# Nanobody edits against Q9YBD5

The target is the protein with UniProt accession Q9YBD5: MEGEGLLVRKIRSGVVIDHIPPGRAFTMLKALGLLPPRGYRWRIAVVINAESSKLGRKDILKIEGYKPRQRDLEVLGIIAPGATFNVIEDYKVVEKVKLKLPEESQGVLRCPNPTCITRKEREKAVSKMVLVSQDPPAYRCVYCGTTVMGDEIHDLISP

The starting nanobody, numbered sequentially along its chain: EVQLVESGGGVVQPGGSLRLSCAASIFAFSEYAMSWVRQAPGKGPEWVSSIYSHGGRTMYADSVKGRFTISRDNSKNTLYLQMNSLRPEDTALYYCAKDMYSWEKHDWSSQGTLVTVSS

All structures and binding outcomes here come from computer prediction, not measurement.

## Round 1: p.Glu104Met

What happens when methionine replaces the binder's Glu104? The edit is predicted to be harmful, so the starting design remains the current lead. A negative charge is removed, but neither design is placed reliably on the target, so contacts cannot explain the result.

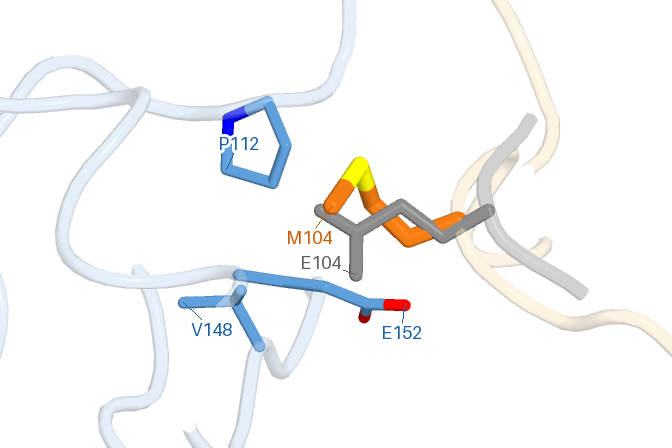
p.Glu104Met near target Pro112, Val148 and Glu152 (blue), with the old side chain gray, the new one orange and the old binder overlaid on the new pose. Throughout, dashed lines are the polar contacts of just the one model drawn; some don't hold up in repeat predictions, and the text doesn't count them.

## Round 2: p.His54Asp

How does aspartate fare in place of the binder's His54? It brings a predicted loss and is dropped. The binding geometry is uncertain both before and after, leaving the cause open.

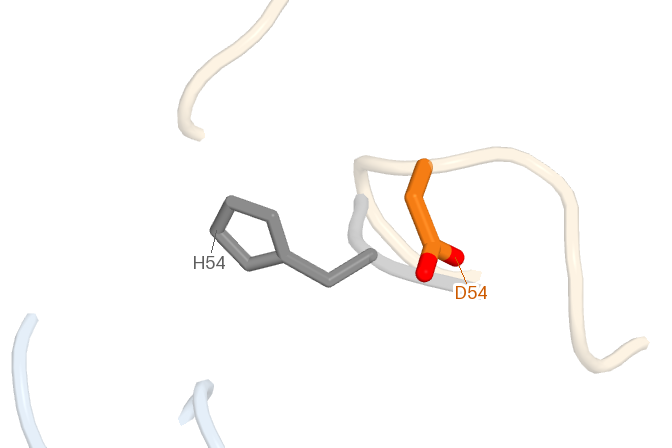
p.His54Asp, with the old binder overlaid on the new pose and no target residue near enough to draw.

## Round 3: p.His54Asn

What about asparagine at the same position? This is a predicted gain, and the variant becomes the current lead. The nanobody now adopts a credible pose, although its Asn54 makes no consistent target contact. The contrast with similarly sized aspartate suggests that a neutral amide suits this position better than a negative charge.

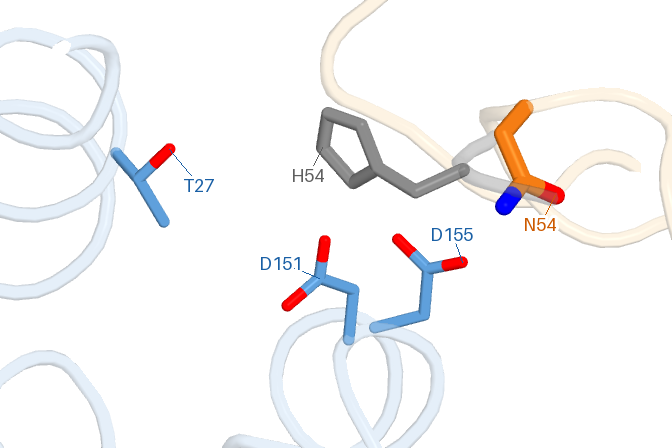
p.His54Asn with target Thr27, Asp151 and Asp155.

## Round 4: p.Glu31Ala/p.Gly55Asn

What follows from alanine at binder position 31 and asparagine at 55? The pair is predicted to be neutral and is not kept. Ala31 loses glutamate's hydrogen bond to target Thr27 but retains the backbone bond to target Lys30, while Asn55 only grazes target Asp151. New packing of binder Phe27 against target Phe26, Leu35 and Pro36 may offset the lost bond.

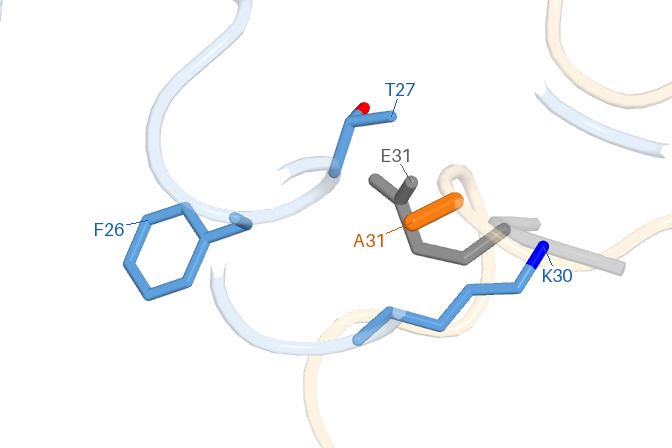
p.Glu31Ala with target Phe26, Thr27 and Lys30.

## Round 5: p.Glu31His/p.Tyr101Gln

How does the binder respond to histidine at 31 and glutamine at 101? Predicted binding is about the same, and the current lead stays. His31 trades the hydrogen bond to target Thr27 for contact with target Phe26. Where Tyr101 rests against target Arg110 and Arg119, glutamine merely brushes them. Added packing by binder Phe27 and Trp47 may compensate, but the two edits' effects cannot be separated.

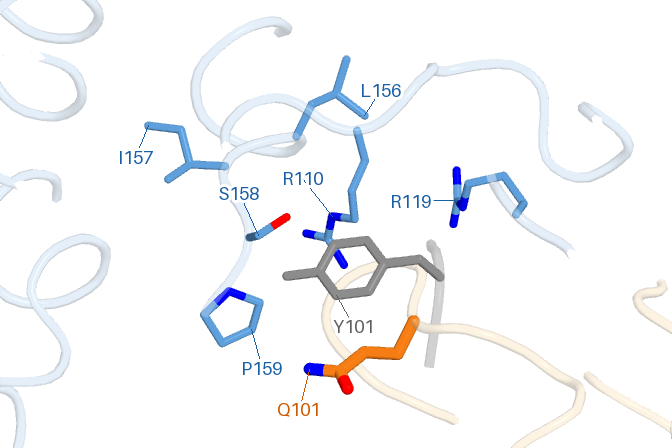
p.Tyr101Gln with target Arg110, Arg119 and Leu156 through Pro159.

## Round 6: p.Ser53Lys/p.Gly55Glu

What do lysine at binder position 53 and glutamate at 55 do? Together they are predicted to be harmless, but are not carried forward. Lys53 keeps the backbone bond to target Asp155 and lies against it, exchanging serine's side-chain bond to that residue for one to target Thr27. Glu55, like glycine, finds no lasting partner. Elsewhere, gains that include a salt bridge from binder Glu1 to target Arg38 may balance the lost backbone bond between binder Met100 and target Arg119.

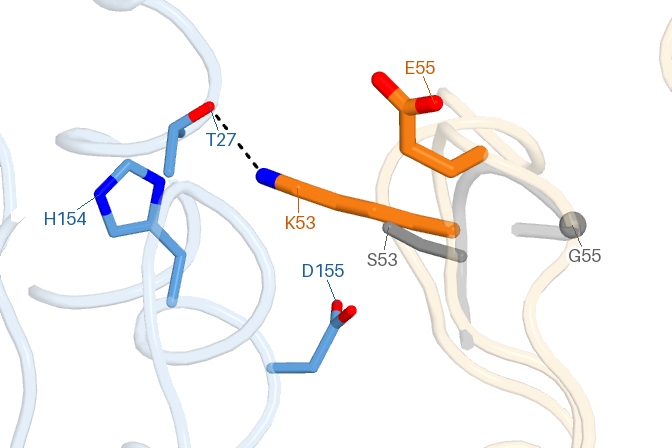
p.Ser53Lys/p.Gly55Glu with target Thr27, His154 and Asp155.

## Round 7: p.Glu104Ile

What if the binder's Glu104 becomes isoleucine? The result is a large predicted loss, so glutamate stays. In the current lead it sits near target Glu121, and removing that like charge might seem attractive. Yet with isoleucine the nanobody has no dependable pose, which this contact does not explain.

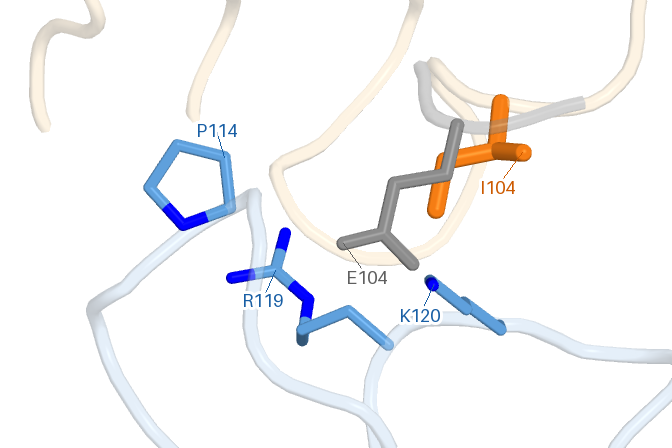
p.Glu104Ile with target Pro114, Arg119 and Lys120, the old binder overlaid on the new pose.

## Round 8: p.Ala28Trp/p.Gly55Ser

What comes of tryptophan at binder position 28 and serine at 55? This variant is expected to be a stronger binder and becomes the current lead. Ala28 scarcely reaches target Leu35, whereas tryptophan's broad ring covers the target's hydrophobic Phe26, Leu35 and Pro36. Ser55 adds packing and a hydrogen bond with target Glu152, which glycine lacks, and binder Asn54 settles against target Asp151. Either edit, or both, could account for the gain.

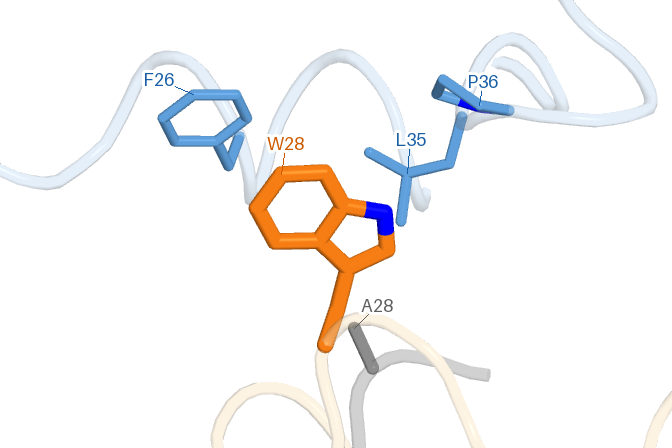
p.Ala28Trp with target Phe26, Leu35 and Pro36.

## Round 9: p.Trp28Asp/p.Ser55Gly

How does the binder fare with aspartate at 28 and glycine back at 55? The pair is predicted to be strongly deleterious and is discarded. Without Trp28's ring and Ser55's hydroxyl, no reliable pose remains. A charge probably suits the target's hydrophobic patch poorly, though losing the bond to target Glu152 may also matter.

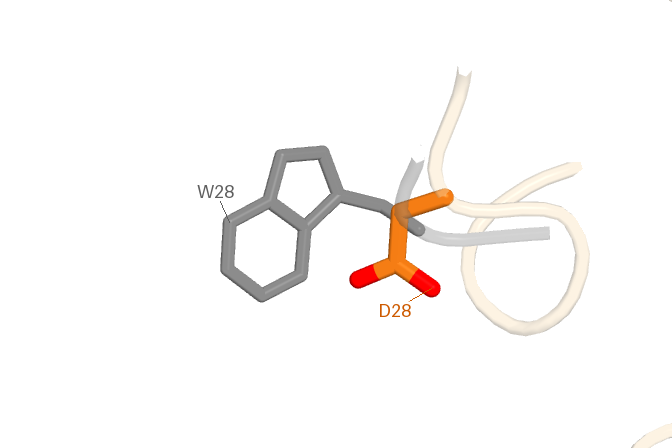
p.Trp28Asp, with the old binder overlaid on the new pose and no target residue within drawing range.

## Round 10: p.Met100Ala

What is the effect of shortening the binder's Met100 to alanine? A much weaker binder is expected, and the current lead stands. The backbone bond to target Arg119 survives. Elsewhere, binder Glu31 loses its bond to target Thr27, while binder Phe27, Trp28 and Trp47 gain contacts. These shifts hardly explain so large a loss; perhaps bulk at 100 supports the binding loop.

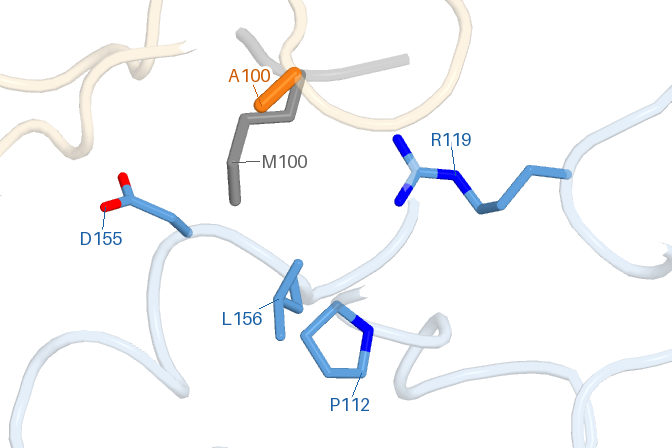
p.Met100Ala with target Pro112, Arg119, Asp155 and Leu156.

## Round 11: p.Met100Leu

And if leucine takes that position? It is predicted to be neutral, so methionine stays. The backbone bond to target Arg119 persists, and binder Tyr101, Trp103 and Lys105 pick up contacts with target Cys111, Pro114 and Glu121, respectively, to no net benefit. Leucine plausibly preserves the hydrophobic bulk that alanine lacks.

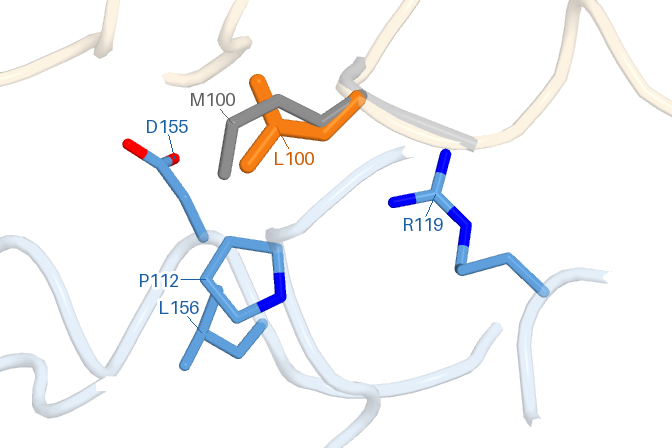
p.Met100Leu with target Pro112, Arg119, Asp155 and Leu156.

## Round 12: p.Tyr32Glu

What does glutamate do in place of the binder's Tyr32? No clear gain or loss is predicted, and the edit is set aside. Both residues lean on target Lys30, and glutamate adds a salt bridge to it. However, binder Trp28 slips off target Phe26 and Leu35, and binder Glu31 loses its bond to target Thr27, which may cancel the bridge and other new contacts.

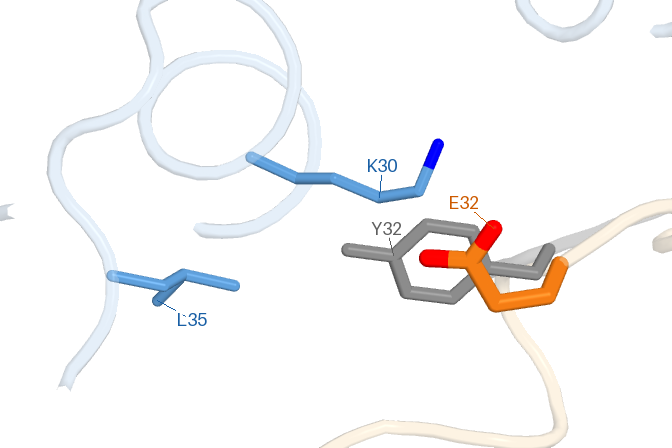
p.Tyr32Glu with target Lys30 and Leu35.

## Round 13: p.Met100Phe

How does phenylalanine compare with the binder's Met100? The edit is predicted to be beneficial and joins the current lead. Phe100 keeps the backbone bond to target Arg119 and adds packing against target Pro112 and Asp155. Taken with alanine and leucine, this suggests that bulk is needed here and that an aromatic ring reaches surface the aliphatic chains miss.

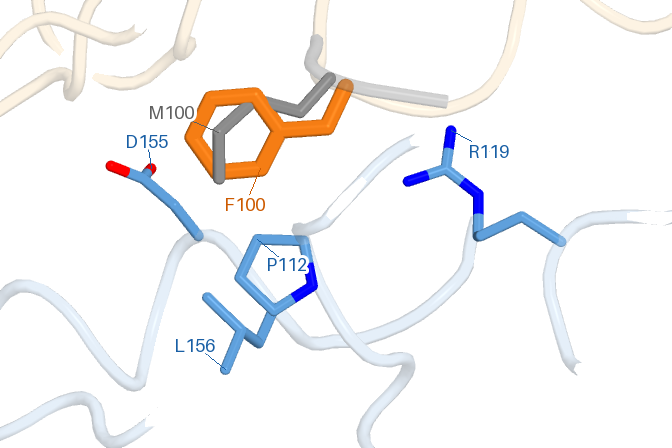
p.Met100Phe with target Pro112, Arg119, Asp155 and Leu156.

## Round 14: p.Glu104Ile

What does isoleucine at binder position 104 do in this background? It is predicted to be very harmful and is not kept. In the current lead, Glu104 forms salt bridges with target Arg110 and Arg119. Isoleucine cannot make them, and the pose becomes uncertain. A need for charge here would also fit rounds 1 and 7, although those leads do not show the bridges.

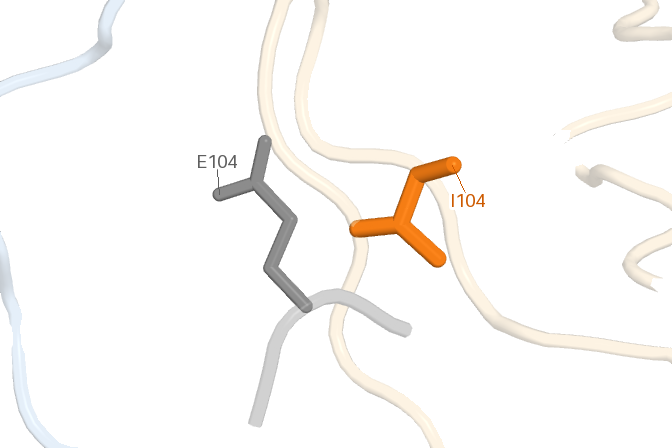
p.Glu104Ile, with the old binder overlaid on the new pose and no target residue close enough to show.

## p.Ala28Trp/p.His54Asn/p.Gly55Ser/p.Met100Phe

The best design overall, from round 13, is expected to be a far stronger binder than the start: EVQLVESGGGVVQPGGSLRLSCAASIFWFSEYAMSWVRQAPGKGPEWVSSIYSNSGRTMYADSVKGRFTISRDNSKNTLYLQMNSLRPEDTALYYCAKDFYSWEKHDWSSQGTLVTVSS

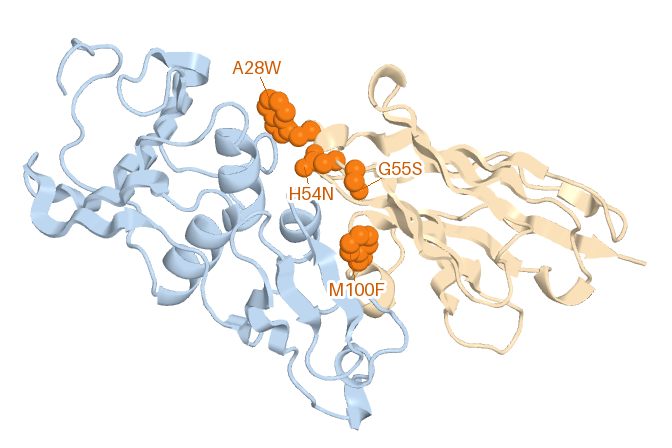
The whole complex, with the target pale blue, the binder pale orange and side chains that differ from the start as orange spheres.

The predictions favor aromatic side chains at two binder positions: tryptophan at 28, against the target's Phe26, Leu35 and Pro36 patch, and phenylalanine at 100, against target Pro112 and Asp155. They also favor glutamate at binder position 104, pairing with target Arg110 and Arg119, where binder Tyr101 also rests.

Along the target's acidic helix (Asp151, Glu152 and Asp155), the favored design places small, neutral polar residues, Ser53, Asn54 and Ser55, flanked by packing from Tyr52 and a salt bridge from Arg57. Binder Trp28 and Ser55 are supported only as a pair, while positions 31, 32, 53 and 101 tolerate the replacements tried.

The predictions argue against aspartate at binder position 54, aspartate at 28 combined with glycine at 55, a tiny side chain at 100, and hydrophobic replacements for Glu104.